# Refining a minibinder against a DUF2150 protein

The starting design is a 63-residue, three-helix minibinder set against a DUF2150 domain-containing protein from Archaeoglobales. Every structure and every verdict on binding here is computed, not measured.

Target sequence: MFLMFYSEERLANWLERINSEKIDIETGEGIDVFDRMLEDYIIACRNLMRSIRAREITKKEAIALINESEKVLEQSFDFGDELKGELFEITKEQMKIVLEALKLVIEGKVSKKSFDKLLNEAFKKEHEGDIEGAFESVVKIAAKVLAGEEFPEDIEIPDEDLIVVGWLDAVDAINTINVLSEIDKSEIEDDVE

Starting design: DLLREFFAELRDIIENTPPEEVFAEGRKAYRRYKERAEEAGEEPPSFFSVFIVLMVALRLLRR

Folding the sequences together gives this model.
Amino acid sequence: MFLMFYSEERLANWLERINSEKIDIETGEGIDVFDRMLEDYIIACRNLMRSIRAREITKKEAIALINESEKVLEQSFDFGDELKGELFEITKEQMKIVLEALKLVIEGKVSKKSFDKLLNEAFKKEHEGDIEGAFESVVKIAAKVLAGEEFPEDIEIPDEDLIVVGWLDAVDAINTINVLSEIDKSEIEDDVE
Amino acid sequence: DLLREFFAELRDIIENTPPEEVFAEGRKAYRRYKERAEEAGEEPPSFFSVFIVLMVALRLLRR
Repeated sequence: MFLMFYSEERLANWLERINSEKIDIETGEGIDVFDRMLEDYIIACRNLMRSIRAREITKKEAIALINESEKVLEQSFDFGDELKGELFEITKEQMKIVLEALKLVIEGKVSKKSFDKLLNEAFKKEHEGDIEGAFESVVKIAAKVLAGEEFPEDIEIPDEDLIVVGWLDAVDAINTINVLSEIDKSEIEDDVE
Repeated sequence: DLLREFFAELRDIIENTPPEEVFAEGRKAYRRYKERAEEAGEEPPSFFSVFIVLMVALRLLRR
């Protein structure tokens, strides 16, 4: 069986969904399509991790698939709608957060720093204009959550225009999927055991 | 519907609130909406998703 991770065809299907969606900021209609696109990528990443653990694919093969998906995520598209364009670019940044976090998990490079320390670093770096450094700090946070650590619910989010807060949506999405997976896993294990 | 009412309130905040206060006012509105949505048995979007909407709206308005 050929293992597919995240192809140009998979992205093209999302582009068609976004292009056909009527997005209205005044009503909130259609905005959730971007959340669903991000969730689809996170699920694909989790399935790849599961395939590695089950020895269905090697780490080397997984990294090659991840590198191919990186090329796919670098594509741009003109929807003819500025709102769609901005939301799409932010969503691609979130997917790149997940992609880089996945690499850290597979390579065994998950940070031992606390969530509080990493969050403070991310905000400080953005305030200093070090956007790449802020991105790296959020990737480390995402990797910890992707590896199974629970993201704290009581974090204080600044009431400021900070892109780090937008990137934390990816971390929250990973955490939510983890929680739902643990509920399903527990129910299955009870039946088997 | 609660989601539509919430987004109408966000639009008012974006248009009528100084930019430096939009996120604080948006958070207050979200807390009220979230409480109502949960009482009605509806699943609200996360605040992070709402934050992104506010951020994008401000950028587009400033053009």

Binder helix 3 forms the middle of the interface, laying Phe48, Phe51, Ile52, Val53, Met55, Val56 and Leu60 across hydrophobic and acidic target residues. On one side, helix 1 meets the target loop from Ile25 to Gly28. On the other, helix 2 meets the acidic target loop around Asp159. Each design is made from the best so far, called the parent, and compared with it.

## 1. E20R/F48Y/V53M

In the parent, Glu20 on helix 2 grazes target Asp159. Phe48 lies against target Ile157, Val165, Leu168, Asp169 and Asp172, and Val53 against target Ile25 and Ile31. The E20R/F48Y/V53M change seems to hurt predicted binding badly.

Arg20 rests on target Asp159, Tyr48 loses target Ile157, and Met53 trades target Ile25 for Phe34 and Leu87. The binder shifts, taking its Phe23 off the acidic residues it covered. The longer methionine may force this movement, though it is not tested alone.

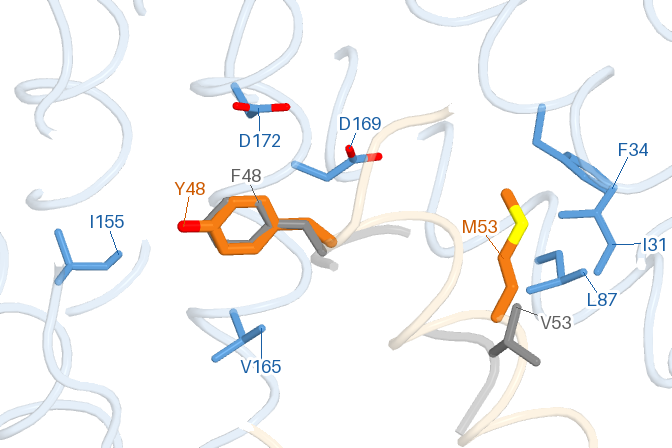
F48Y and V53M near target Ile31, Phe34, Leu87 and Asp169, with old side chains gray, new ones orange and target residues blue. Only one of the repeated predictions is pictured each time, with dashes for its possible hydrogen bonds; the text counts only contacts that most of the models share.

## 2. F7L/R11Y/L60M

On helix 1, Phe7 covers target Thr27, Gly28 and Ile31, and Arg11 forms a salt bridge with target Glu26. Leu60 touches target Glu82 and Leu83. In silico, this variant's affinity declines relative to the parent.

Leu7 keeps only target Thr27, and Tyr11 touches target Glu26 without pairing charges. Met60 adds target Glu86. The thinner contact along helix 1 plausibly outweighs that gain.

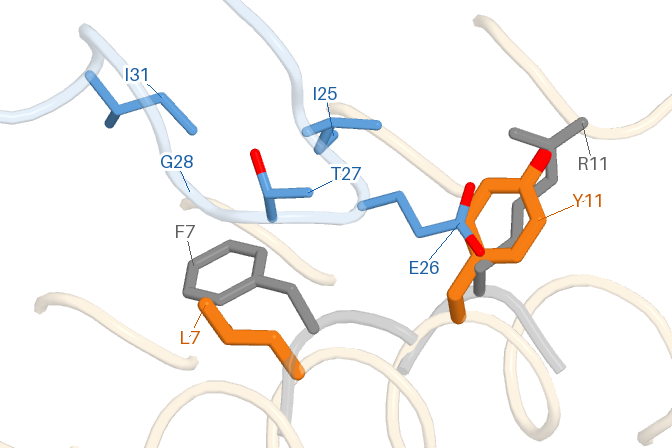
F7L and R11Y beside target Ile25 through Gly28 and Ile31.

## 3. F51D/V53A/R63S

Phe51 sits on target Glu160 and Val165, Val53 meets target Ile25 and Ile31, and the terminal Arg63 skims target Glu82. Predicted affinity with F51D/V53A/R63S is greatly diminished versus the parent.

Asp51 keeps only target Val165, Ala53 hardly reaches the isoleucines, and Ser63 has no lasting contact. Likely costs are lost hydrophobic packing and a negative charge placed beside an acidic loop.

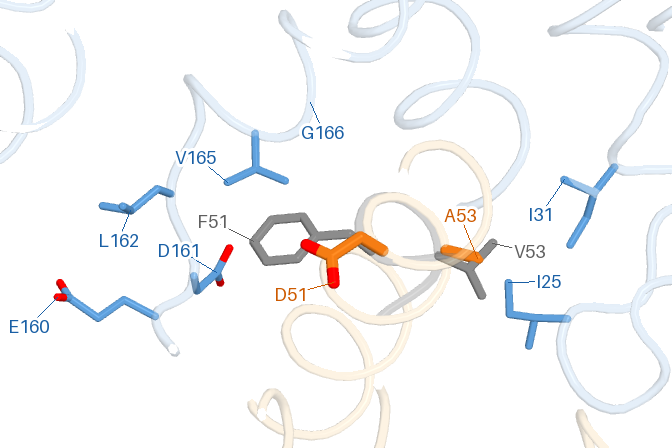
F51D and V53A with target Ile25, Ile31, Glu160, Asp161 and Val165.

## 4. R4K/F7R/I52F

Arg4 and Phe7 share target Thr27, with Phe7 also covering target Gly28 and Ile31. Ile52 fits among target Ile90, Gly166 and Asp169. The variant's modelled binding falls far short of the parent's.

Lys4 leaves the interface, Arg7 holds only target Thr27, and Phe52 lies on target Leu87 and Ile90, away from Gly166 and Asp169. A ring may be too bulky at position 52, and arginine probably replaces the flat face of Phe7 poorly.

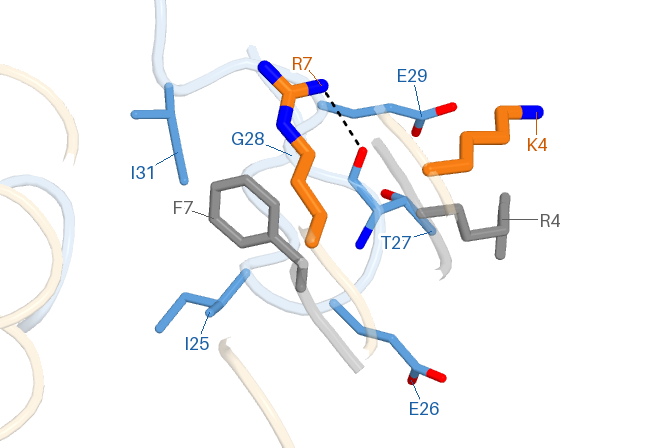
F7R and R4K along target Ile25 through Glu29 and Ile31.

## 5. R4K

Here Arg4, which leans on target Thr27 from helix 1, changes alone. The binder bearing R4K is predicted to stick about as well as the parent, which stays in place.

Lys4 touches target Thr27 this time, so either long, basic side chain appears adequate. That points to F7R, I52F or their combination as the trouble in design 4.

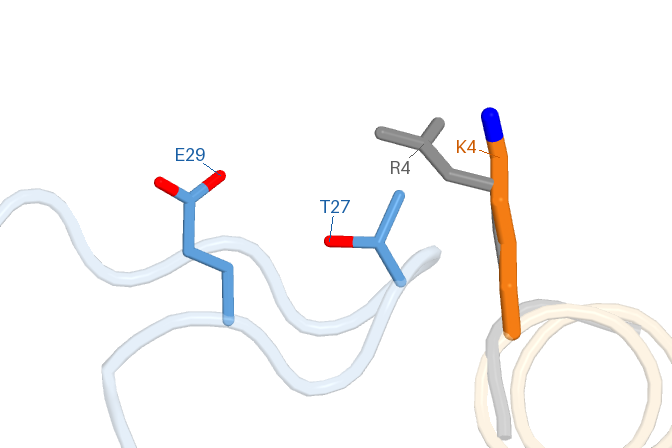
R4K beside target Thr27 and Glu29.

## 6. F23K/F48K/F51Y

Phe23 on helix 2 covers target Asp159, Glu160 and Asp161. Phe48 occupies the patch around target Val165 and Leu168, and Phe51 touches target Glu160 and Val165. The F23K/F48K/F51Y change seems to damage computed binding severely.

The binder moves. Lys23 forms a salt bridge and Tyr51 a hydrogen bond with target Asp161, while Lys48 relocates to target Asp35 and Gln94. Binder Arg27 loses its hydrogen bond to the backbone of target Ile157. New polar pairings apparently cannot replace the fit of the original rings, even on an acidic surface.

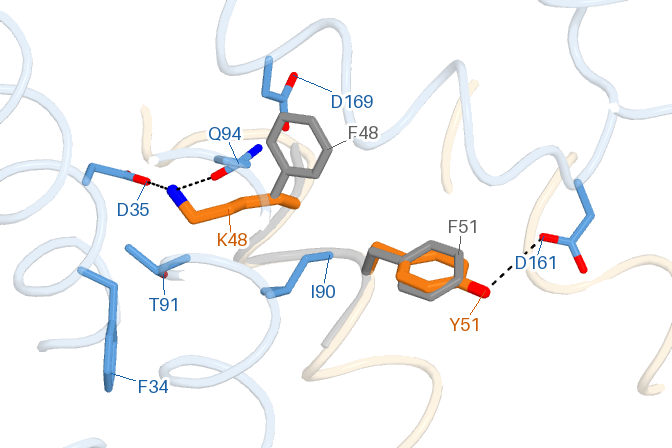
F48K and F51Y, with the old binder laid onto the new pose, near target Asp35, Gln94, Asp161 and Asp169.

## 7. F51L

Phe51 spans target Glu160 and Val165, where the acidic loop meets a helix. In silico, the F51L variant's affinity drops below the parent's.

Leu51 retains only target Val165, and nearby binder Ser46 loses its hydrogen bond to target Asp169. Hydrophobicity alone seems insufficient here, perhaps because a flat ring reaches the loop better than a branched chain.

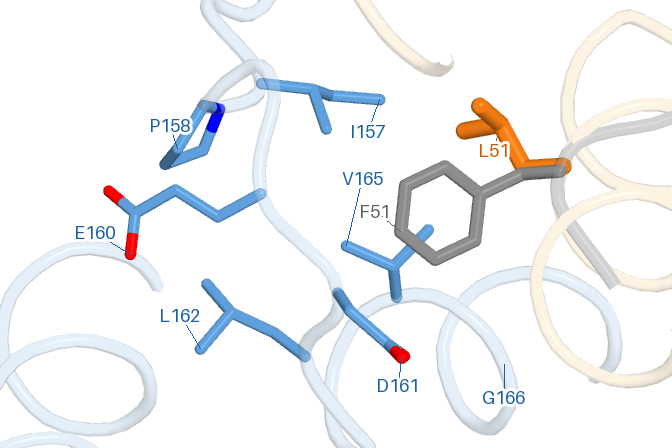
F51L among target Ile157, Glu160, Leu162 and Val165.

## 8. R63N

Arg63, the binder's last residue, only brushes target Glu82. With R63N, predicted affinity is retained at about the parent's level.

Asn63 finds no regular partner, and there was probably little to lose. The starting design remains the parent.

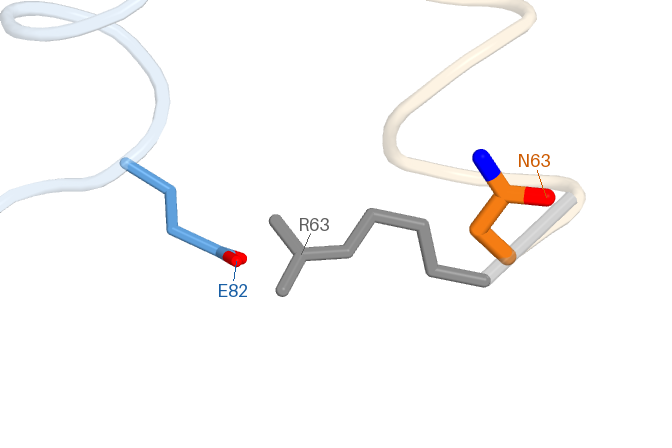
R63N near target Glu82.

## 9. F51H

Phe51, resting on target Glu160 and Val165, now becomes a smaller, polar ring. In predicted binding, the F51H variant outperforms the parent.

His51 stays on target Val165 and forms a hydrogen bond to the backbone of target Leu162. Binder Arg27 and Val56 gain packing against target Ile157 and Leu87, respectively. Histidine probably succeeds by offering a polar group that leucine lacks, without aspartate's negative charge or tyrosine's length. F51H is carried forward in the new parent.

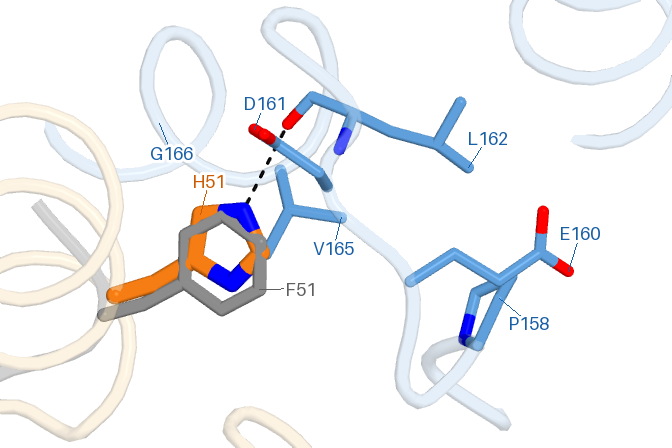
F51H beside target Glu160, Asp161, Leu162 and Val165.

## 10. R4T/R11H/F48K

Arg4 touches target Thr27, Arg11 pairs with target Glu26, and Phe48 stretches from target Ile157 across Leu168 to Asp172. The binder bearing R4T/R11H/F48K is expected to stick less well than the parent.

Thr4 keeps its contact, and His11 replaces the salt bridge with a hydrogen bond. Lys48 stays in the ring's site and adds a salt bridge to target Asp172. These contacts do not readily explain the decline, although stripping water from a lysine in a partly hydrophobic site may be costly.

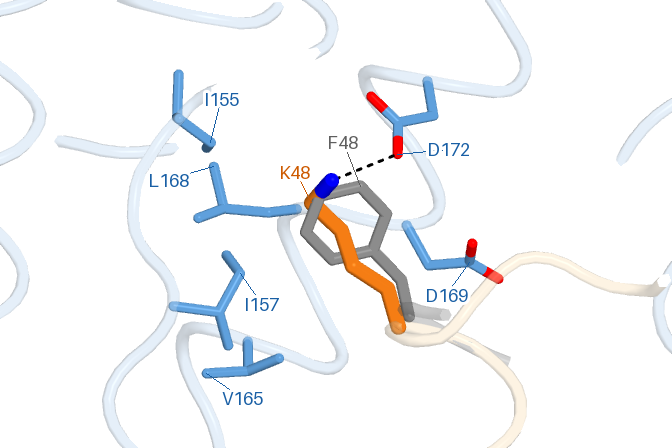
F48K among target Ile155, Ile157, Val165, Leu168, Asp169 and Asp172.

## 11. E5D

Glu5 on helix 1 makes no persistent contact with the target. The E5D change seems to do nothing to predicted binding.

Asp5 is equally uninvolved. Shortening a side chain outside the interface while keeping its charge presumably changes little, and the substitution is not kept.

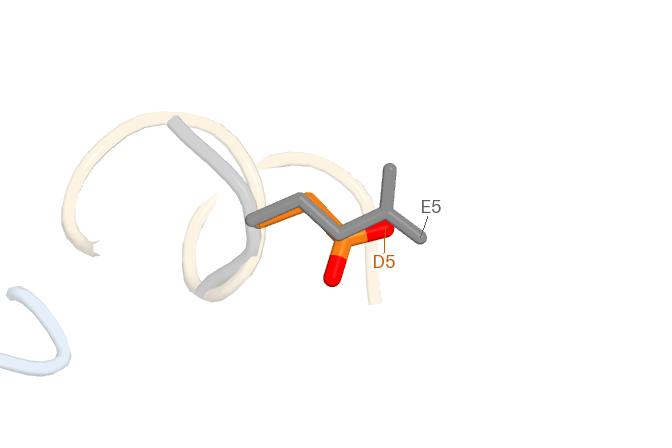
E5D on the binder, with no target residue close enough to draw.

## 12. S49K

Ser49, early in helix 3, forms a hydrogen bond with target Asp169. In silico, the S49K variant's affinity is on par with the parent's.

Lys49 makes salt bridges to target Asp35 and Asp169, but binder Arg27, Val53 and Val56 lose packing against target Ile157, Ile31 and Leu87, respectively. Gains and losses may cancel, and the parent keeps its serine.

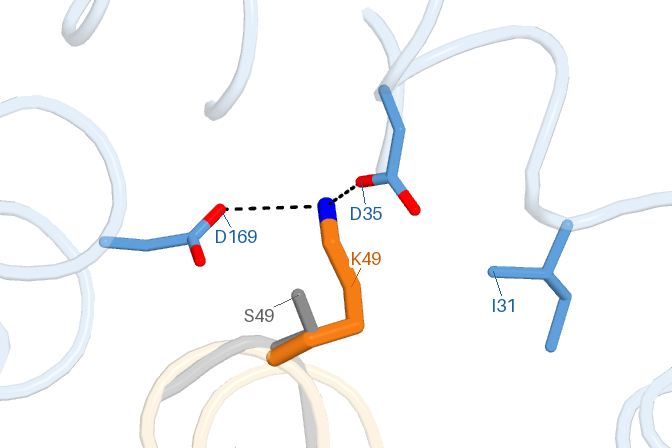
S49K with target Ile31, Asp35 and Asp169.

## 13. R4H

Arg4 lies against target Thr27. With R4H, computed affinity holds near that of the parent, which is unchanged.

His4 makes the same contact. Together with R4K, this suggests that the position needs neither arginine's shape nor a full positive charge.

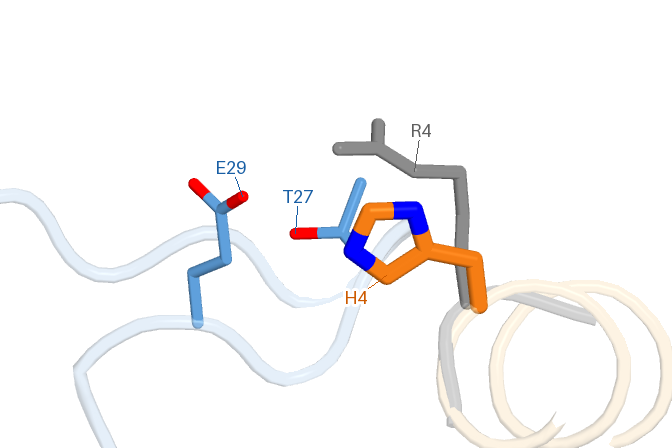
R4H beside target Thr27 and Glu29.

## 14. F48Y

Phe48 contacts target Ile157, Val165, Leu168, Asp169 and Asp172. The F48Y variant's modelled binding parallels the parent's.

Tyr48 preserves all these contacts, so the site appears to have room for a hydroxyl. This casts suspicion on the other substitutions in design 1, although that design lacked His51. The parent keeps Phe48.

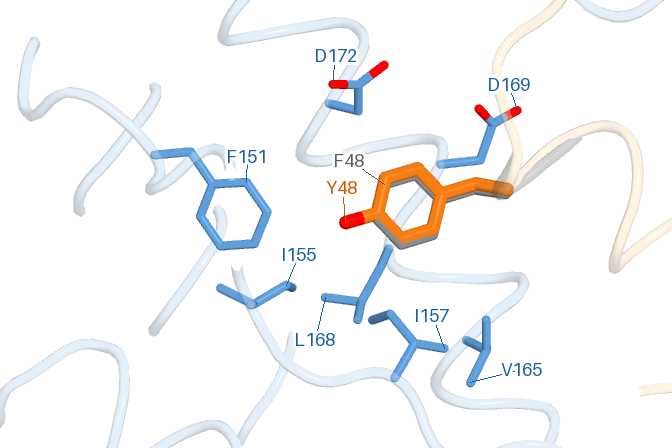
F48Y among target Phe151, Ile157, Val165, Leu168 and Asp172.

## 15. L3R/R11V/R59K

On helix 1, Leu3 only grazes target Thr27 and Gly28, while Arg11 pairs with target Glu26. On helix 3, Arg59 forms a salt bridge with target Glu86. The binder bearing L3R/R11V/R59K is predicted to stick better than the parent.

Arg3 forms a hydrogen bond to the backbone of target Gly28 and a salt bridge with target Asp32. Val11 gives up a charge pair but nestles against target Ile25 and Glu26. Lys59 keeps the bridge to target Glu86 and also lies against it. Firmer anchoring of helix 1 is a plausible cause, but no substitution is tested alone. All three pass into the new parent.

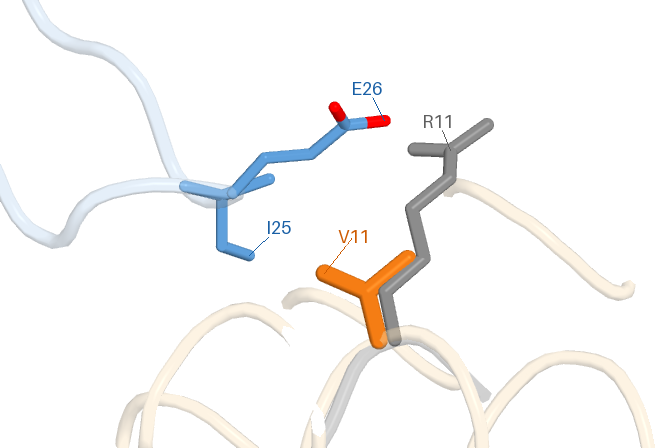
R11V beside target Ile25 and Glu26.

## 16. R27K

Arg27 on helix 2 rests on target Ile157, bonds to its backbone and pairs with target Asp159. The R27K change seems to leave predicted binding about where it was.

Lys27 preserves the hydrogen bond and salt bridge while its packing moves to target Asp159. Either basic residue apparently serves, and Arg27 stays.

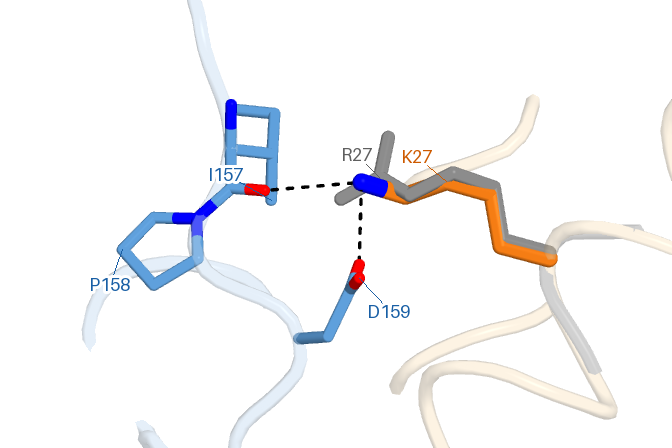
R27K with target Ile157, Pro158 and Asp159.

## 17. V11N/F23R/L60N

Val11 touches target Ile25 and Glu26, Phe23 covers target Asp159 through Asp161, and Leu60 meets target Glu82, Leu83 and Glu86. In silico, this variant's affinity falls steeply relative to the parent.

The binder cannot be placed reliably on the target, so its new contacts are unknown. Making a hydrophobic contact polar on every helix at once may remove too much support.

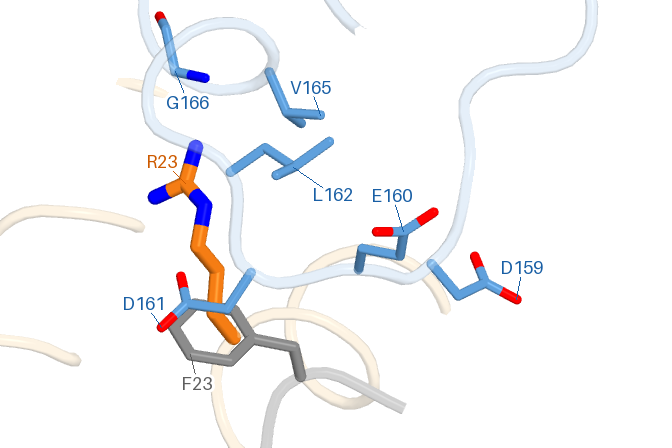
F23R with target Asp159, Glu160, Asp161 and Val165.

## The resulting binder

The best overall is design 15, which carries L3R/R11V/F51H/R59K relative to the start. Its predicted binding is far better than the starting design's, and its interface is modelled with confidence.

Final sequence: DLRREFFAELVDIIENTPPEEVFAEGRKAYRRYKERAEEAGEEPPSFFSVHIVLMVALKLLRR

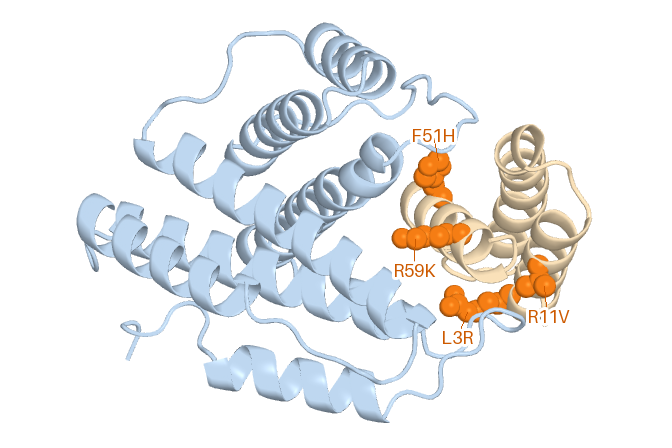
The whole final complex, with the target pale blue, the binder pale orange and side chains that differ from the start as orange spheres.

## What this target wants

The predictions favor a largely hydrophobic helix 3 on the binder, with phenylalanine or tyrosine at 48 and with Ile52, Val53, Met55, Val56 and Leu60 preserved. The clearest single lesson is histidine at 51, which combines packing on target Val165 with a hydrogen bond to the neighboring loop's backbone.

On the binder's flanks, they favor keeping Phe7 and Phe23 against the target loops, with arginine or lysine at 27 to meet target Asp159. Binder Arg3, Val11 and Lys59 are favored as a set. Positions 4, 5, 49 and 63 tolerate the single substitutions tried, without predicted gain.

The predictions disfavor leucine at 51, and combinations that replace interface rings with charged residues or resize the side chains at 52 and 53, although blame within those combinations is uncertain. Acidic as this target is, they favor added positive charge only where the hydrophobic packing stays intact.